This site poses a mixed chemical problem: its helices set leucines and a tyrosine among charged arginine and glutamate side chains, with polar loops alongside. An antibody must cover the greasy patches while accommodating the charges. The target is a Fur family transcriptional regulator from an uncultured Blautia species. All structures and binding effects here are inferred by computation, not observed.

Target sequence: MATLKYSRQRERIREYVRSCKEHPTADNVYGVMKEEFPNISLGTVYRNLSLLVELGEITKISIDNGPDRFDCNTKPHSHFICIHCHCIQDIEIPEIDCVVEKASEDINGKISAHRTTLYGICKQCLEEEKKKKLLDNFYQVC

Starting antibody Fv: VH: EVQLQQSGAELVKAGASVKLSCPASGLSIYGATIHWVKQRPEQGLEWIGRIIAVNSFTKFDPKFQGKATITADTSSNTAYLQLSSLTSEDTAVYYCARDEEFALAYWGQGTTLTVSS VL: DIQMTQSSSSFSVSLGDRVTITCKATEDVHYQVAWYQQKPGSAPRLLISGASNLQTGVPSRFSGSGSGKDYTLSITSLQTEDVATYYCQQSLKDPSTFGGGTKLEIK

A model of the two together, with the target as the first chain:
């Protein structure tokens, strides 16, 4: 990708996001960057992340009712978002290529990118629901 | 030294369009973000928008969507602001500026645009 | 959109005064504030970036401070060449926005 004028802070932010598997928020990135750059502000981190997105070097994952997350994987792939705890998991849908090819036929053109987001309840939240139901049943009269 | 040498004053009739130029010297705009700022007579500064020259990514203040177009030509090292459907409200000085670390570090001298009826 | 408000549109000042210009944002701008000086007939000049970072060539009598929504530009020992209009700007979020300006005038 074409590059802007070198910035040491921006390069370190880029490196962290590219190495991080957990899809960090701007606050997560800020917490890590303060170790090398004690005077860095959250605003500087946010602006650099935004610039990296605008350059296409990382992507931004928008979450309803939560902070945006950042992802180094610019290839088309799918995300699962838990509606209870808002955790994000990368998922692979092998059949997605077939869906994209079929869609290309319908629009009579070439599809260059896609993203799929699935919403649901993660394993941990399902287990907590199960625990709560067991406790509620145990204490009920009848 | 970095210099932004804006084009000269323009007198244009209402309803027409104009394209203002911002040739840069001293550094390539390829690695830069260029902003445009409007200042009406005896008024404050008003941000119009910006362009990242390397990939032509643009952002605009919603007030200027449909009014302003920002482009950059890295081969001529020049940024441009085009204004369409001119009215008297467009009479102003227009500045281009080079972003350095998210502040406007280098400014052109400004181009005065006068829109006549 | 984030609005930037400069509470005073002008100050009458005397040479040697300490002058403080304030700027208030409608949201936390996390130090992404710049200050500009503009003299009549000239383009603005960047004085302060990142709320407090003095630009090269700007006299040390200028300083910036603040956090959250509230930011200030201070001039100690005012000089005749400091007679100008001063603008704050937030650059945290698009659209970037300027304050309305504060004009300094010598008594």
């Amino acid at each position: 990708m074409a590059t802007l004028k070198y910035s040491r802070q921006r390069e370190r932010i880029r490196e962290y996001v590219r190495s991080c598997k957990e899809h960090p928020t701007a606050d997560n990135v800020y917490g890590v960057m303060k170790e090398e750059f004690p005077n860095i502000s959250l605003g500087t981190v946010y602006r650099n992340l935004s610039l990296l997105v605008e350059l296409g070097e990382i992507t931004k994952i928008s979450i309803d009712n939560g902070p945006d997350r950042f992802d180094c994987n610019t290839k088309p792939h799918s995300h699962f978002i838990c509606i209870h705890c808002h955790c994000i998991q990368d998922i692979e849908i092998p059949e997605i290529d077939c869906v994209v090819e079929k869609a290309s036929e319908d629009i009579n053109g070439k599809i260059s990118a896609h993203r799929t987001t699935l919403y649901g309840i993660c394993k941990q939240c399902l287990e907590e629901e199960k625990k709560k139901k067991l406790l509620d049943n145990f204490y009920q009269v009848c | 030294e970095v210099q932004l040498q804006q084009s000269g004053a323009e007198l244009v009739k209402a309803g027409a369009s104009v394209k203002l130029s911002c040739p840069a010297s001293g550094l390539s705009i390829y690695g830069a973000t260029i902003h445009w700022v409007k200042q009406r007579p005896e008024q404050g500064l008003e941000w119009i928008g910006r362009i990242i020259a390397v990939n032509s990514f643009t952002k605009f203040d919603p007030k200027f969507q449909g009014k302003a177009t920002i482009t950059a030509d890295t081969s001529s090292n020049t940024a441009y602001l085009q204004l369409s459907s001119l009215t008297s409200e467009d009479t102003a000085v227009y500045y281009c500026a080079r972003d350095e670390e998210f502040a406007l570090a280098y400014w052109g001298q400004g181009t005065t645009l006068t829109v006549s009826s | 959109d984030i609005q930037m408000t400069q509470s005073s549109s002008s100050f009458s000042v005397s040479l040697g005064d300490r002058v403080t210009i304030t700027c208030k944002a409608t949201e936390d701008v996390h130090y992404q504030v710049a200050w500009y000086q503009q003299k009549p007939g000239s383009a603005p000049r960047l004085l302060i970036s990142g709320a407090s970072n003095l630009q090269t060539g700007v006299p040390s009598r200028f300083s910036g401070s603040g956090s959250g929504k509230d930011y200030t530009l201070s001039i100690t020992s005012l000089q005749t060449e400091d007679v100008a209009t001063y603008y704050c700007q937030q650059s945290l979020k698009d659209p970037s926005t300027f304050g309305g300006g504060t004009k300094l005038e010598i008594k």

Residues are numbered sequentially along each chain, not by an antibody convention. The parent sequence is the best design so far.

Q: What does heavy-chain G31R/R50S/F102W do?

A: It is predicted to be strongly deleterious, so the parent sequence stays. In the parent, G31 makes a backbone hydrogen bond with target K5, R50 forms a salt bridge with target E54, and F102 lies against target R47, N48 and L51. Serine cannot keep that bridge and tryptophan may be too large, but the design has no reliable pose to confirm either idea.

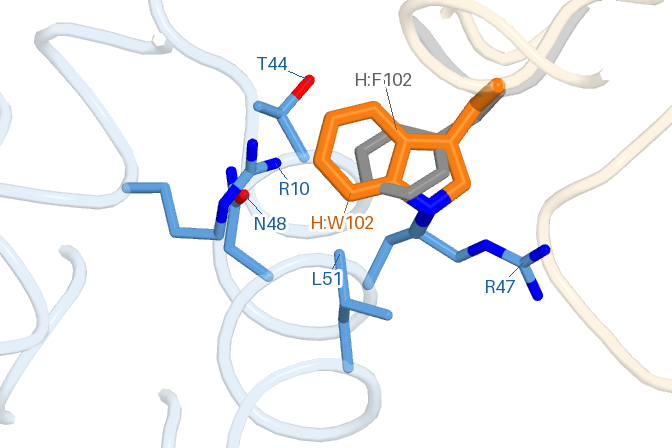
Heavy-chain F102W near target R47, N48 and L51, with the old side chain gray, the new one orange and target residues blue. The close-ups each come from a single predicted structure, whose polar contacts are dashed; only those that persist from model to model count as bonds in the text.

Q: How does heavy-chain F57M/E100P/F102P fare?

A: It is computed to be highly unfavorable and is dropped. The mutations remove the rings resting on target E54 and L51, along with E100's salt bridge to target K5. Prolines may also distort CDR-H3, though the placement is too uncertain to tell.

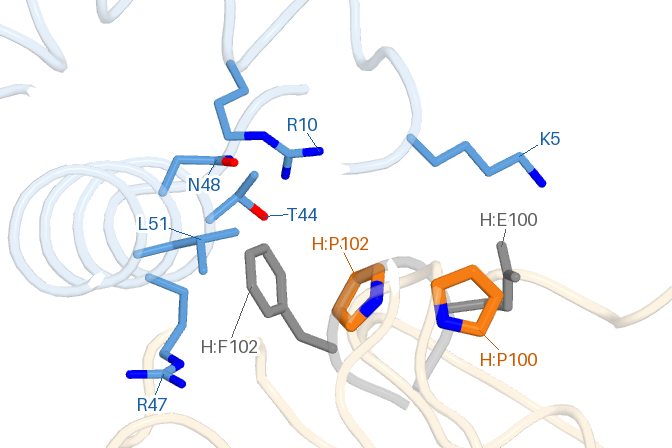
Heavy-chain E100P/F102P overlaid on the parent pose near target K5, R47 and L51.

Q: What follows from heavy-chain V54Y with light-chain L92Q/K93V?

A: The combination is predicted to be very deleterious and is discarded. Heavy-chain V54 sits against target A2, while light-chain L92 covers target G43 and Y46, which K93 only grazes. No dependable pose emerges, but polar glutamine plausibly suits that patch less well than leucine.

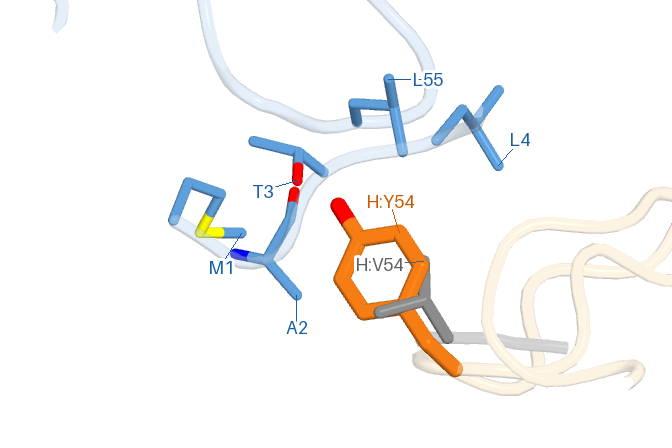
Heavy-chain V54Y overlaid on the parent pose near target A2, T3 and L4.

Q: What about heavy-chain A32W/I52E with light-chain Q32S?

A: This is computed to be strongly unfavorable, with no settled pose, and the parent stands. Heavy-chain I52 lies against target E54, where glutamate could be repelled, and A32 just brushes target L4. Light-chain Q32 covers target G43 and R47 and hydrogen-bonds to T44, a reach serine probably lacks.

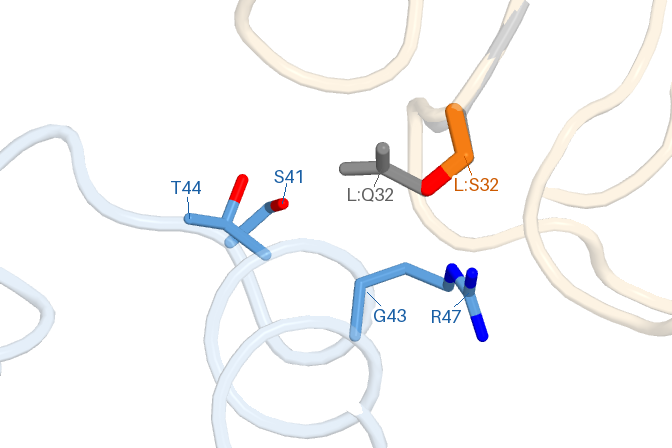
Light-chain Q32S overlaid on the parent pose near target G43, T44 and R47.

Q: How does heavy-chain E101R with light-chain Y31D/Q32F compare?

A: It is predicted to be severely deleterious and is set aside. Heavy-chain E101 only skims target S7, whereas light-chain Y31 rests on target S41. Aspartate offers less packing surface, and a rigid phenylalanine may fit poorly beside target G43. Without a credible pose, these remain guesses.

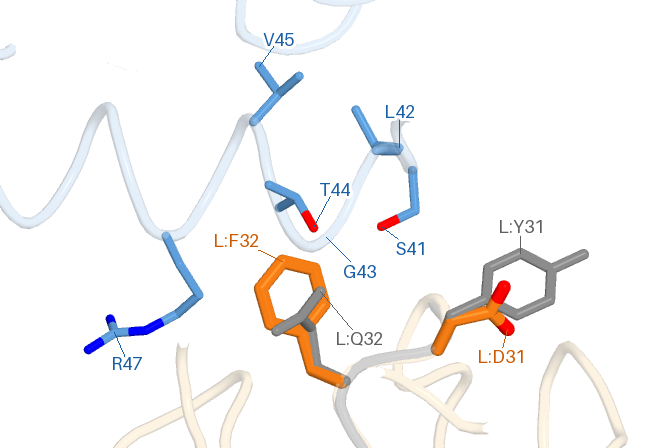
Light-chain Y31D/Q32F overlaid on the parent pose near target S41, G43 and R47.

Q: What is the effect of heavy-chain Y30F/G31Y/E101Y?

A: The design is computed to be highly unfavorable and is not kept. Y30 and E101 make only glancing contact with target T3 and S7. A large side chain at 31 might disturb the backbone bond to target K5, but the model cannot place this antibody reliably.

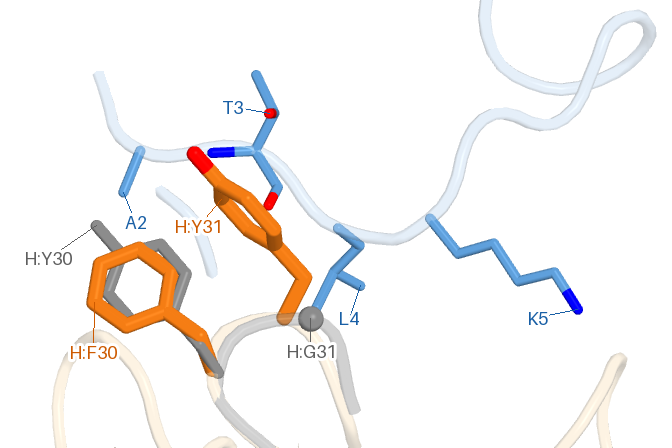
Heavy-chain Y30F/G31Y overlaid on the parent pose near target T3, L4 and K5.

Q: What does heavy-chain S28T/I29S do?

A: It is predicted to be beneficial and becomes the parent sequence. Neither position holds a steady target contact before or after, yet neighboring Y30 now lies against target L55. The benefit may be indirect, through a rearranged CDR-H1.

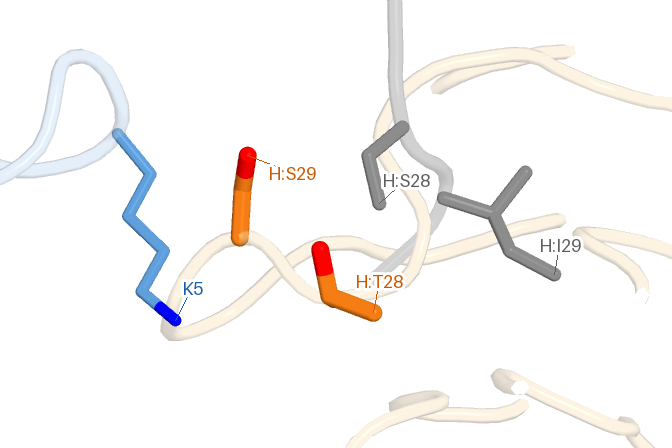
Heavy-chain S28T/I29S near target K5, with the old binder overlaid on the new pose.

Q: How does heavy-chain G31P/A103S with light-chain Q32M fare?

A: It is computed to be favorable, and all three mutations carry forward. Heavy-chain G31 by now only grazes target L55, whereas proline settles against both L51 and L55. Its compact nonpolar ring plausibly suits those leucines. Light-chain M32 keeps the packing on target G43 and R47 but gives up the T44 hydrogen bond. Heavy-chain 103 has no steady contact either way, and no mutation can be credited alone.

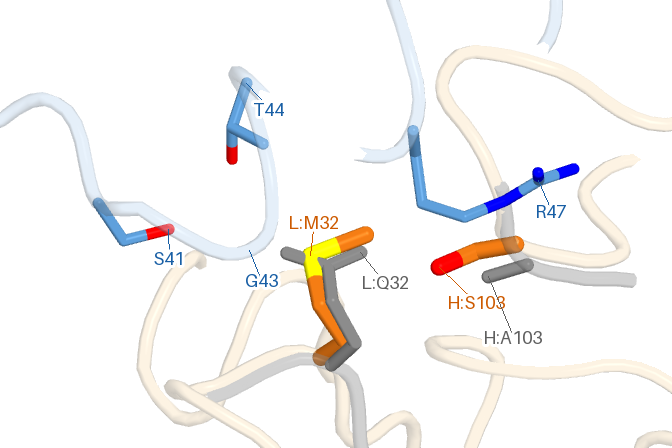
Light-chain Q32M and heavy-chain A103S, with target G43, T44 and R47.

Q: What happens with heavy-chain G26A/Y30E/R50K?

A: The change is predicted to be neutral, so the parent stays. Position 30 loses its packing on target L55 and its hydrogen bond to target E57, while 26 remains out of steady contact. K50 preserves the salt bridge to target E54. Light-chain L92 and D94 gain polar contacts with target R47 as Y31 leaves target S41, so gains and losses may cancel.

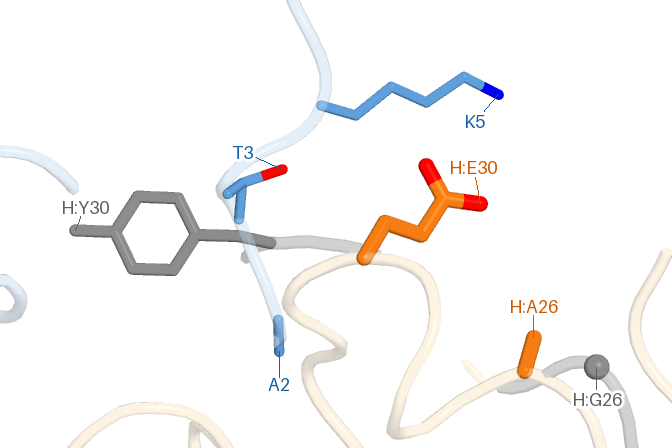
Heavy-chain G26A/Y30E near target A2, T3 and K5, with the old binder overlaid on the new pose.

Q: What about heavy-chain Y30M with light-chain Y31L/S91N?

A: This is predicted to be neutral and is not adopted. Heavy-chain M30 gives up tyrosine's contacts with target L55 and E57, suggesting they are dispensable. Light-chain L31 still rests on target S41, and N91 retains the hydrogen bond to target R47, which uses the antibody's backbone.

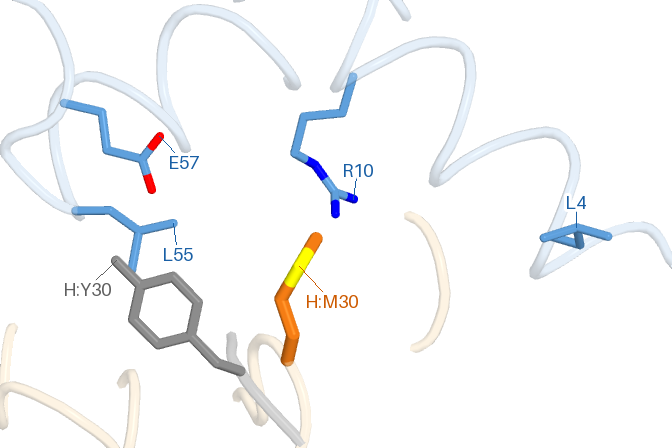
Heavy-chain Y30M near target L55 and E57.

Q: How does heavy-chain S29G/R50N/I52V compare?

A: It is computed to be strongly unfavorable and is discarded. S29 only brushes target T3, but R50 and I52 both meet target E54. No trustworthy pose results. Since lysine is tolerated at 50 while the serine and asparagine designs fare badly, losing the positive charge is a reasonable suspect.

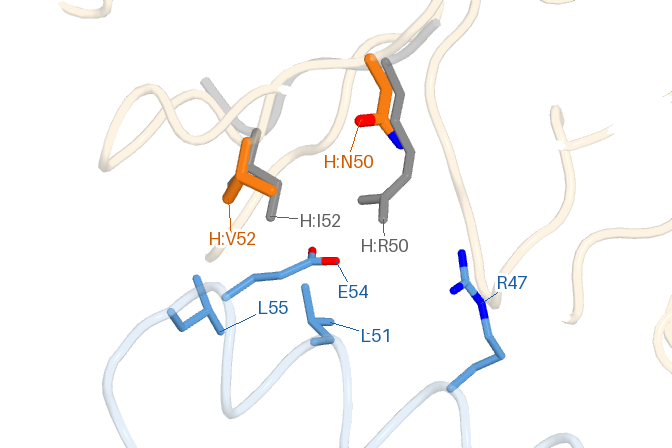
Heavy-chain R50N/I52V near target R47, L51 and E54.

Q: What does heavy-chain A32L/A53F/F57Y do?

A: It is predicted to be beneficial and becomes the parent sequence. Positions 32 and 53 have no steady target contact before or after, and Y57 lies on target E54 as phenylalanine did. Elsewhere, T28 gains a backbone hydrogen bond with target K5, Y30 moves from target L55 and E57 to Y6 and R10, and I52 loses its packing on E54. The larger side chains may reshape the loops.

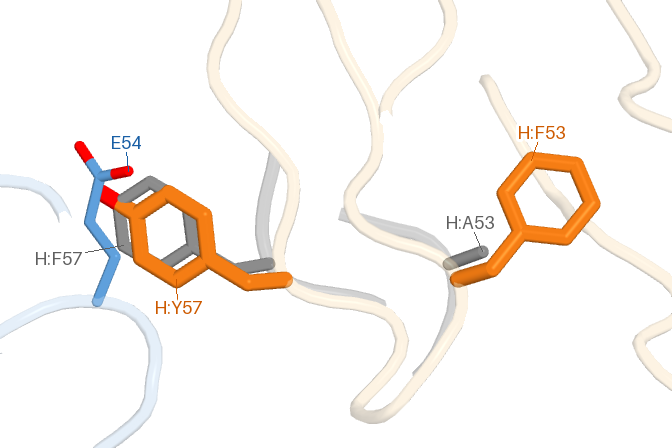
Heavy-chain A53F/F57Y near target E54.

Q: What follows from heavy-chain L27M/E101L/F102T?

A: It is computed to be very unfavorable, leaving the parent in place. L27 and E101 touch the target only lightly, whereas F102 covers target R47, N48 and L51. The new pose is unresolved, but threonine probably cannot replace that broad ring.

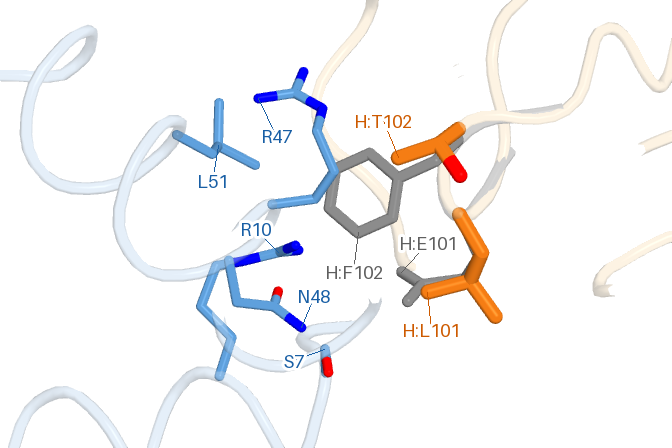
Heavy-chain E101L/F102T overlaid on the parent pose near target R10, R47 and L51.

Q: What is the effect of heavy-chain G26E/L27Y/T28N?

A: It is predicted to be neutral and is not carried forward. Position 26 loses a faint contact with target A2, Y27 sits more firmly on target L4, and light-chain H30 gains a backbone hydrogen bond to target S41. N28 keeps the backbone bond with target K5, which needs no particular side-chain group.

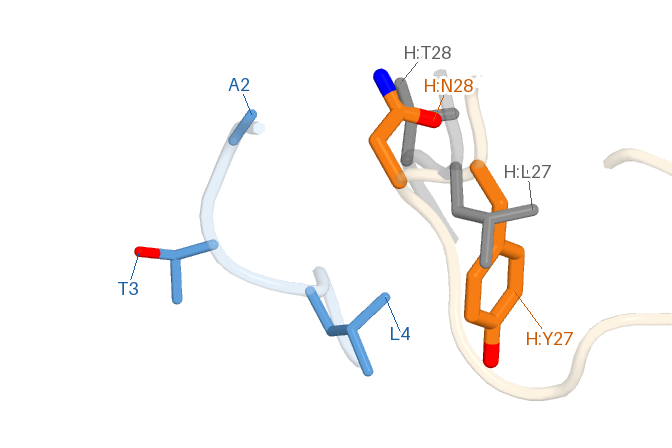
Heavy-chain L27Y/T28N near target A2, T3 and L4.

Q: How does heavy-chain S29M/V54F/Y57H fare?

A: It is predicted to be deleterious, so the parent stays. M29 and F54 turn glancing contacts into packing, on target K5 and Y6 and on L55 respectively. H57 still rests on target E54 and adds a hydrogen bond, while L27 and I52 also gain packing. These contacts do not explain the decline.

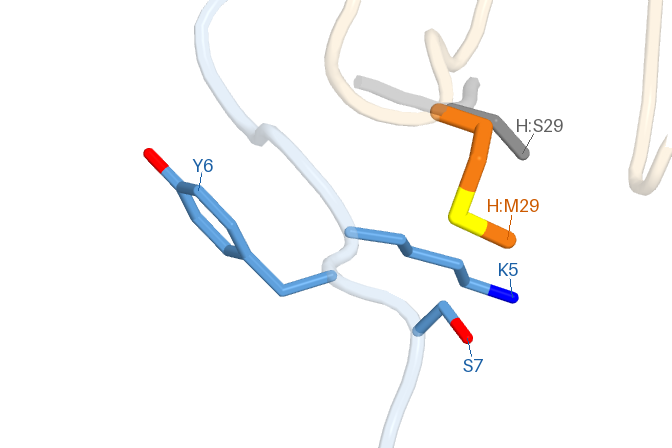
Heavy-chain S29M near target K5, Y6 and S7.

The best design combines heavy-chain S28T/I29S/G31P/A32L/A53F/F57Y/A103S with light-chain Q32M. It is computed to be far more favorable than the start, with a confidently modelled interface.

Final sequence: VH: EVQLQQSGAELVKAGASVKLSCPASGLTSYPLTIHWVKQRPEQGLEWIGRIIFVNSYTKFDPKFQGKATITADTSSNTAYLQLSSLTSEDTAVYYCARDEEFSLAYWGQGTTLTVSS VL: DIQMTQSSSSFSVSLGDRVTITCKATEDVHYMVAWYQQKPGSAPRLLISGASNLQTGVPSRFSGSGSGKDYTLSITSLQTEDVATYYCQQSLKDPSTFGGGTKLEIK

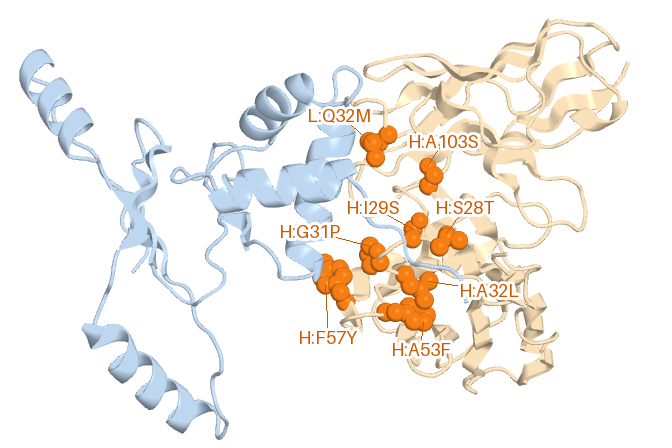
The final complex, with the target pale blue, the binder pale orange and side chains differing from the start as orange spheres.

The predictions favor nonpolar cover for the target's helices: heavy-chain F102 on R47, N48 and L51, compact heavy-chain P31 on L51 and L55, flexible light-chain M32 on G43 and R47, and light-chain L92 on G43 and Y46. Around target E54, they favor arginine or lysine at heavy-chain 50 and tyrosine or phenylalanine at 57, with N55 bonding to the target backbone. Hydrogen bonds from the backbones of heavy-chain 28 and 30 to target K5, and of light-chain 91 to target R47, complete the interface and allow some side-chain variation.

The predictions argue against replacing heavy-chain F102, E101 or I52, neutralizing heavy-chain 50, or putting bulky residues at heavy-chain 31 or 54. Each caution comes from combined mutations, so individual blame is uncertain. Extra contacts alone do not ensure better predicted binding.